Side-chain swaps in a nanobody against a HicB-like antitoxin

The target was a HicB-like antitoxin domain-containing protein from Actinomycetota.

Target sequence: MSGDQEIELIFEPQAEGGYSVYAPDLPGLHTQGEDMDDAFANAEEAVALYVEGLREDGESLDLGVIVRRRIKLPA

Starting nanobody, numbered sequentially rather than by an antibody scheme: QVQLVESGGGLVQAGGSLRLSCAASGNLRGTNLVGWYRQTPGSQRELVATIQVIYGKAAGNTNYVDSVKGRFTISGDNAKNTVYLQMSSLKPEDTAVYYCNLKKFISYDLPPDEYWGQGTQVTVSS

The predicted pose of the binder on its target:
């Protein structure tokens, strides 16, 4: 896979402030931050380490397995 | 399927230093939140510090309880699958059993698997 692919990050606001972060395409990826900028920076580092770990183990990312669709909420 | 072994505890005079080690073995794939907790008799375990460890690689994302900020440093040695707690400027109030904890994140919609070590005693004398 080329290095120009993108993945989705999900940010969940925490009651005490800040965010927890996960990525559906990277099972088990999890980090957090005190605000959006901190959480995103931590997520960038986490994704880089995760991908490096996969490559060192001789594994590849299987992106595109997750299918996403949108539906309208009923009134 | 993860085992944690703590070491490095002992008796030290106030103002002194100790380094605790937590060696991890087993399946360390994915994201793990590794941390130190401490407990005195009659109290609940208190979080001390955490570090993210991703595929065995320590990340810069660390957290500390206020009472240890500036005195304790959590770090990792990727080659040894070991997390350290460097404790400096120790106070009698830091006396406790220190436990290593690892939370292994498997899926965003499930709680992490949680593992504990058996603990190491730190005693800070006046």
């Amino acid at each position: 896979m080329s290095g120009d692919q993108e993945i989705e990050l999900i940010f969940e606001p925490q009651a005490e402030g800040g965010y927890s972060v996960y990525a559906p395409d990277l099972p088990g990826l999890h980090t957090q931050g005190e605000d959006m900028d901190d959480a995103f920076a931590n997520a960038e580092e986490a994704v880089a380490l995760y991908v490096e770990g996969l490559r060192e183990d001789g594994e590849s990312l299987d992106l595109g397995v997750i299918v996403r669709r949108r539906i309208k909420l009923p009134a | 399927q993860v085992q944690l072994v703590e070491s490095g505890g002992g008796l030290v005079q106030a103002g002194g230093s100790l380094r605790l080690s937590c060696a991890a073995s087993g399946n360390l794939r994915g994201t793990n939140l590794v941390g130190w907790y401490r407990q005195t008799p009659g109290s609940q375990r208190e979080l001390v510090a955490t570090i993210q460890v991703i595929y065995g690689k320590a990340a810069g994302n660390t957290n500390y309880v206020d009472s240890v900020k500036g005195r304790f440093t959590i770090s990792g040695d990727n080659a040894k699958n070991t997390v350290y707690l460097q404790m400096s400027s120790l106070k009698p109030e830091d006396t406790a059993v220190y436990y290593c904890n690892l939370k292994k994140f498997i899926s965003y919609d499930l709680p992490p698997d949680e593992y504990w070590g058996q603990g190491t005693q730190v005693t800070v004398s006046s």

All structures were computer models, and the effects on binding were predicted from them rather than measured.

The first variant carried A59K in CDR2, which, per the model, probably impaired recognition of the target. Alanine had rested against target E45, but with lysine no reliable binding arrangement emerged. Despite the opposite charges, there may have been too little room for a long side chain. The starting design remained the reference, the best design so far.

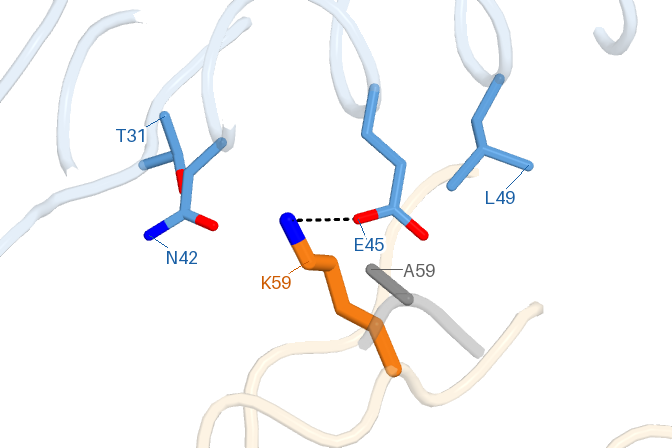
A59K near target E45 and L49, with the old side chain gray, the new one orange and target residues blue. Throughout, dashed lines are the polar contacts of just the one model drawn; the text goes by what most predictions agree on, which may be fewer bonds.

It would seem that F105L, in CDR3, left predicted affinity about where it was. Phenylalanine had packed against target G28 and H30, which leucine only grazed. Elsewhere, binder Y55 gained a hydrogen bond to target D57 while binder R29 lost its salt bridge there, among other shifts that perhaps balanced out. The swap was not kept.

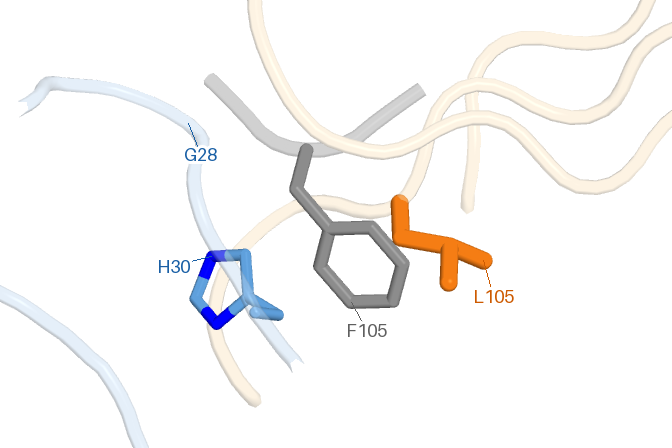
F105L beside target G28 and H30.

If tested, T31L+I54W should come out far behind the reference. In CDR1, binder T31 had hydrogen-bonded to the backbone of target G28 and H30. In CDR2, I54 had packed against A46, L49 and Y50 on a target helix. The variant could not be placed with confidence, suggesting crowding at either site or both.

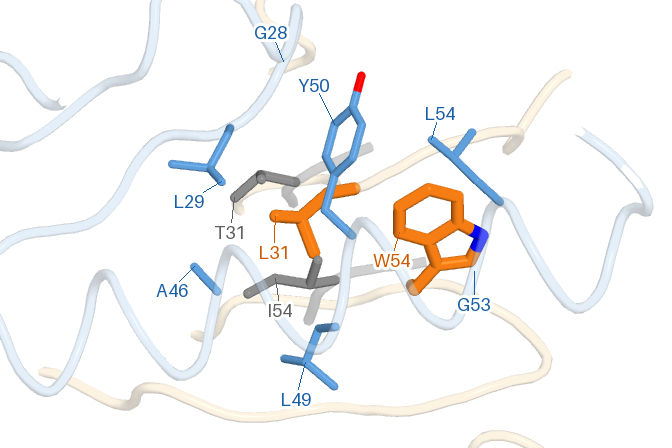
T31L+I54W with target G28, L29, A46, L49 and Y50.

Per the model, I54Y+K57N probably impaired recognition. Next to the hydrophobic contact made by I54, binder K57 had lain along target L49 and E52 and formed a salt bridge with E56. No dependable complex emerged, and either the bulky tyrosine or the lost positive charge could have been responsible.

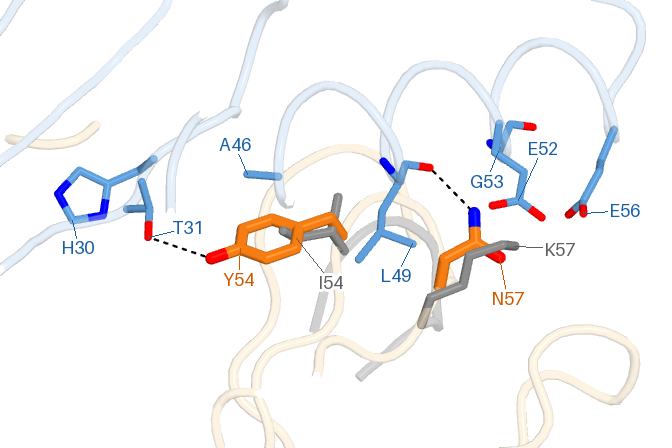
I54Y+K57N with target A46, L49, E52 and E56.

R29K+I54V appeared to leave predicted affinity higher, and this variant became the reference. Valine kept the packing against target A46, L49 and Y50 with a smaller side chain. In CDR1, lysine retained the salt bridge to target E59 but lost the one to D57, and binder T31 gained a backbone-to-backbone hydrogen bond with target G28. Valine may have fitted more easily, though neither swap was tried alone.

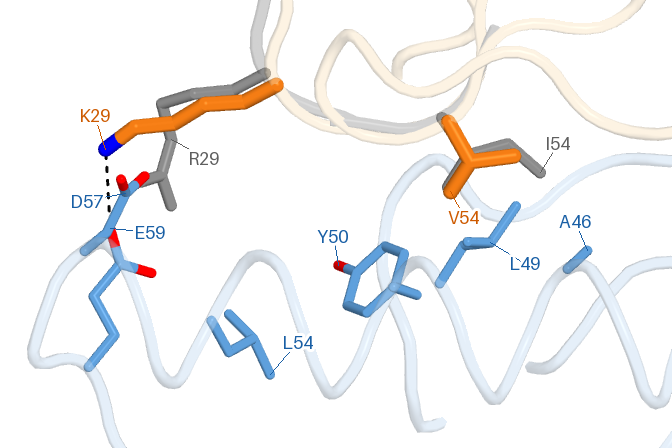
R29K+I54V with target A46, L49, Y50, D57 and E59.

In a test, Y55I+Y108R would be expected to fall far behind the new reference. Binder Y55 in CDR2 had packed against target Y50 and G53, and Y108 in CDR3 against target Y22. With both rings gone, the model found no convincing placement. Losing either flat aromatic surface might explain this.

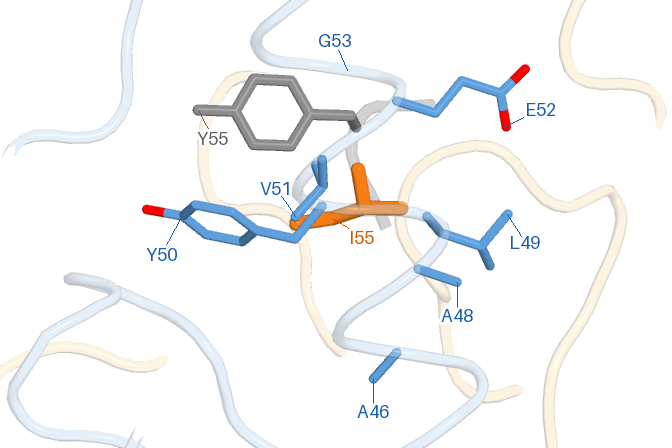
Y55I, with the variant laid onto the earlier design's pose, near target Y50 and G53.

According to the model, Y55T probably impaired recognition severely. Threonine still touched target G53 but no longer reached Y50. This single swap suggested that position 55 needed a side chain large enough to cover both residues.

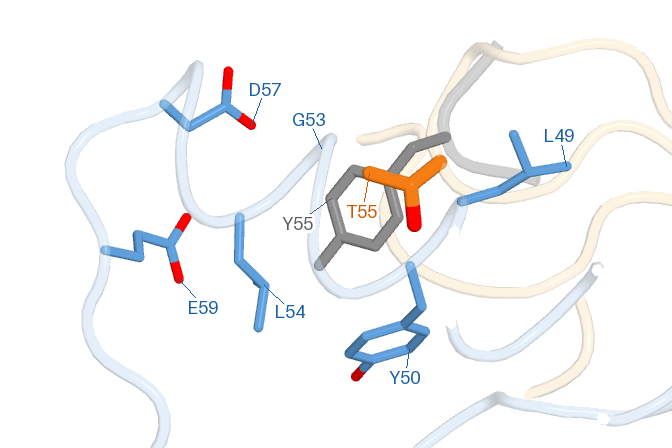
Y55T facing target Y50, G53 and L54.

It would seem that A59G left computed affinity lower. Alanine's packing against target E45 gave way to glancing contact with E45 and L49. Binder N61 also lost touch with target N42, although binder Y55 reached target L54. Since lysine had fared poorly too, a methyl group looked about the size this spot accommodated.

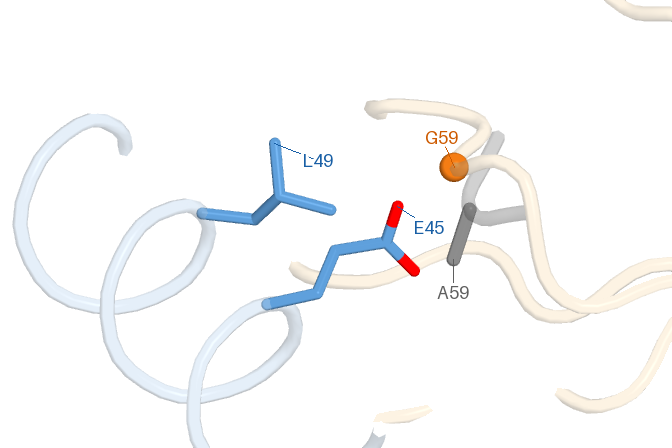
A59G beside target E45 and L49.

If tested, Y55W+F105Y should come out level with the reference. Tryptophan kept the packing against target Y50 and G53, added L54, and hydrogen-bonded to D57 and the G53 backbone. Tyrosine at 105 lay against target H30 as phenylalanine had, while binder T31 lost its backbone-to-backbone bond with target G28. The added contacts brought no net predicted gain, and the swaps were dropped.

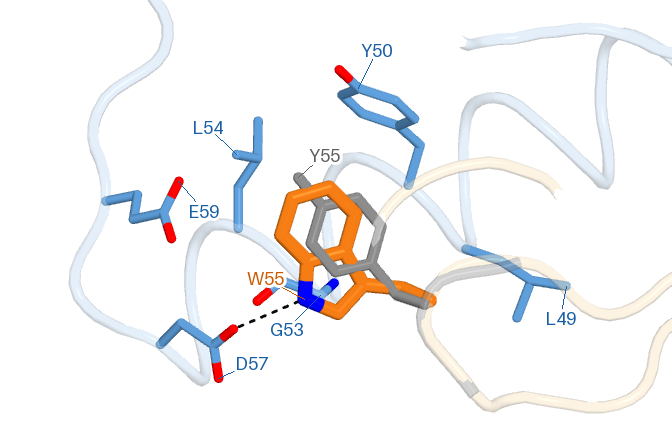
Y55W among target Y50, G53, L54 and D57.

The model indicated that S107L+Y108G, in CDR3, probably weakened recognition. Serine had made no stable contact, and leucine merely brushed target G28. Glycine gave up the ring's packing against target Y22. Its new backbone hydrogen bond to target H30, and a contact between binder D109 and target Y22, apparently did not compensate.

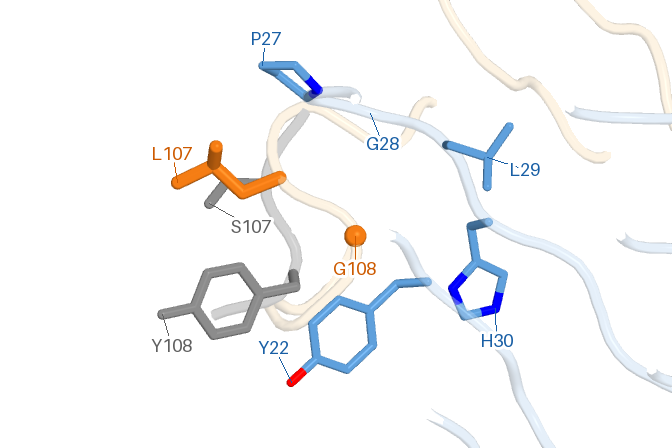
S107L+Y108G with target Y22, G28 and H30.

V54F seemed to leave predicted affinity much lower. Valine had nestled against target A46, L49 and Y50, whereas phenylalanine yielded no trustworthy complex. Consistent with the earlier tryptophan and tyrosine variants, this hydrophobic site appeared too tight for an aromatic ring.

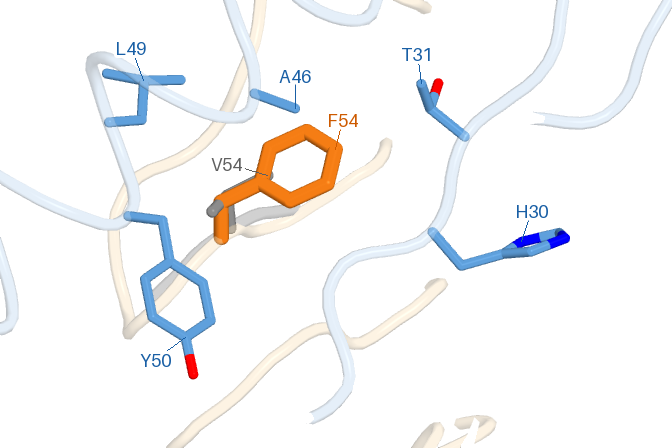
V54F against target A46, L49 and Y50.

Put to a test, the binder swap T31S should come out ahead of the reference, and it was carried forward. Serine preserved threonine's hydrogen bonds to the backbone of target G28 and H30 and its packing against L29 and H30. The contacts therefore did not explain the gain, though shedding a methyl group may have eased the fit against this loop.

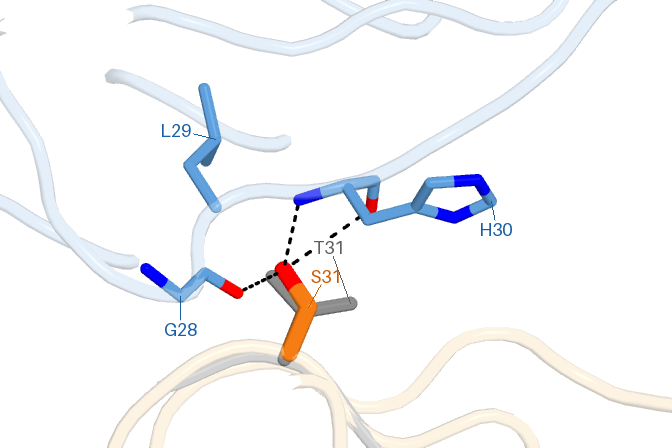
Binder T31S beside target G28, L29 and H30.

Per the model, Y108F probably left recognition intact. Phenylalanine packed against target Y22 just as tyrosine had, implying that the hydroxyl contributed little. The reference kept its tyrosine.

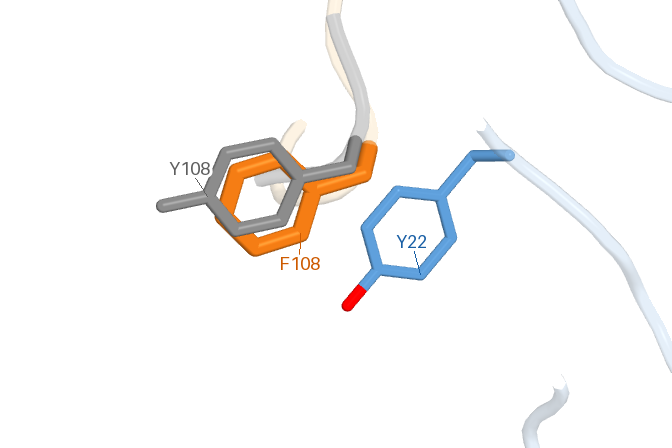
Y108F next to target Y22.

It would seem that S31F+I106T left modelled affinity far lower. Binder S31 had hydrogen-bonded to the target loop, and the backbone of I106 in CDR3 had paired with that of target G28. The variant had no well-defined position on the target. Replacing a small polar residue with a ring was the likelier cause, but the two effects were not separated.

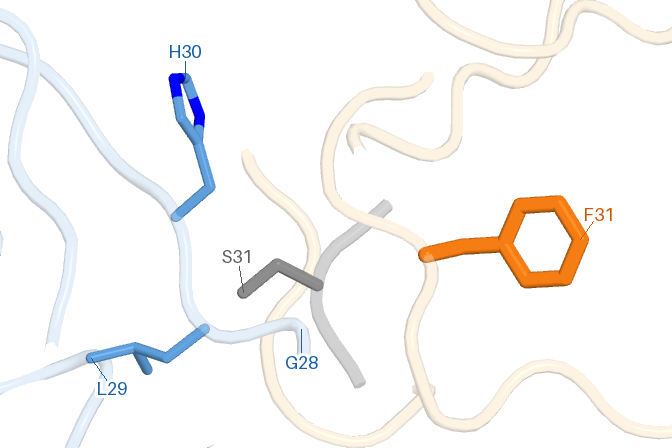
S31F, with the variant laid onto the earlier design's pose, near target G28, L29 and H30.

If tested, G30Y+S31A in CDR1 should trail the reference. Glycine had only skimmed target G28 and Y50, and tyrosine packed against P27 instead. Alanine, lacking serine's hydroxyl, held no steady contact. Binder N32 and Y55 gained hydrogen bonds, but binder A59, G60 and N61 lost contacts with target E45 and N42. Losing the anchor at 31 may have let the nanobody shift.

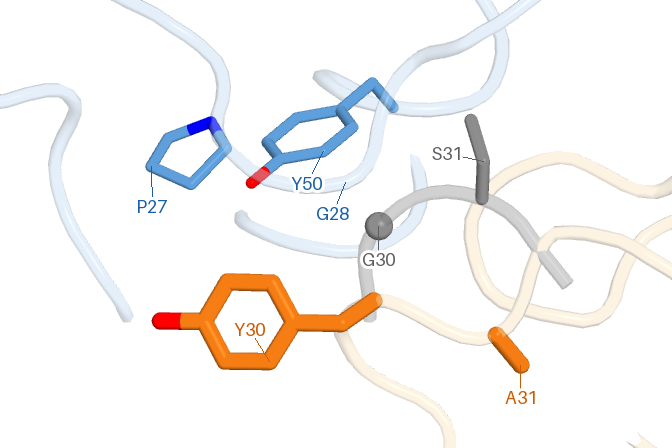
G30Y+S31A, with the old binder laid onto the new pose, near target P27, G28 and Y50.

By the model's account, G30R probably enhanced recognition, and it joined the reference. Arginine packed against target P27, G28 and Y50, where glycine had offered almost nothing, and binder Y55 gained a hydrogen bond to target E59. The long, flexible side chain plausibly filled unused space between the target's loop and helix.

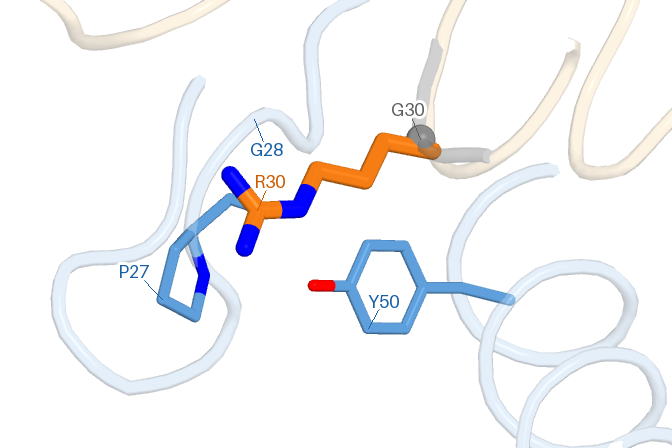
G30R with target P27, G28 and Y50.

Q52E+Y108H appeared to leave predicted affinity higher, and both swaps were kept. In CDR2, glutamate retained glutamine's hydrogen bond and packing with target T31 but, lacking an amide donor, lost the bond to the target H30 backbone. Histidine kept a ring against target Y22. These contacts did not account for the improvement, and neither swap could be credited alone.

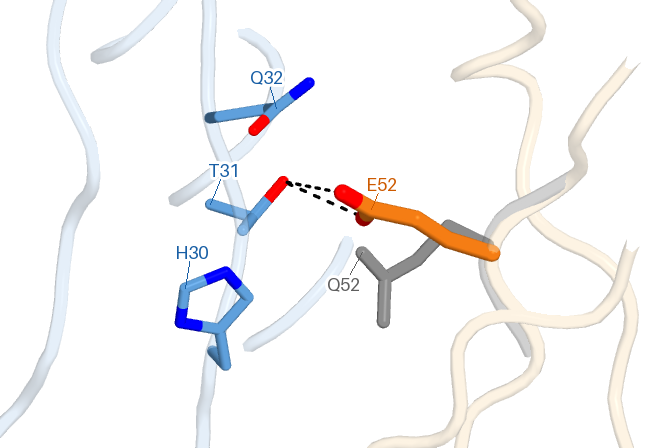
Q52E beside target H30, T31 and Q32.

That variant was the best overall. It carried R29K+G30R+T31S+Q52E+I54V+Y108H, had a confidently modelled interface, and was predicted to bind far better than the starting design.

Final sequence: QVQLVESGGGLVQAGGSLRLSCAASGNLKRSNLVGWYRQTPGSQRELVATIEVVYGKAAGNTNYVDSVKGRFTISGDNAKNTVYLQMSSLKPEDTAVYYCNLKKFISHDLPPDEYWGQGTQVTVSS

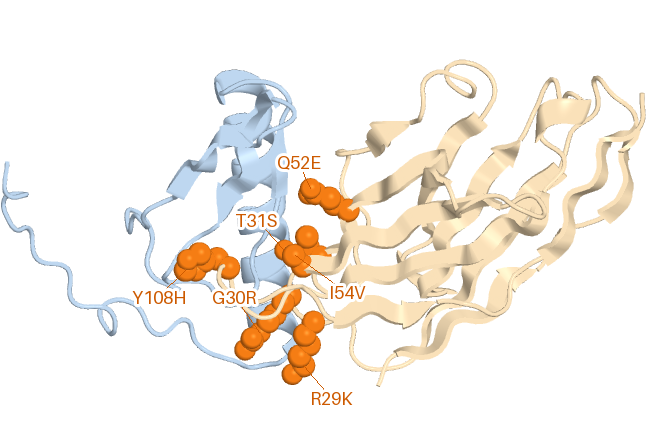
The final complex, with the target pale blue, the binder pale orange and side chains that differ from the start as orange spheres.

The predictions favored a binder that held both the target loop from P27 to H30 and the neighboring helix. At the loop, they preferred a small hydroxyl-bearing residue at binder position 31, serine over threonine, with arginine at 30 and the backbone of I106 paired with target G28. Against the helix, they favored a compact aliphatic residue at 54, a large aromatic at 55 and alanine at 59.

Around this core, the favored design set binder K29 and K57 against target E56, D57 and E59, and polar binder E52 and N61 against target T31. A ring at 108 suited target Y22, while position 105 tolerated some variety. The predictions argued against aromatics at 54, lysine or glycine at 59 and a short side chain at 55. On the weaker evidence of paired swaps, they also discouraged adding bulk or removing the hydroxyl at 31, and losing the ring at 108.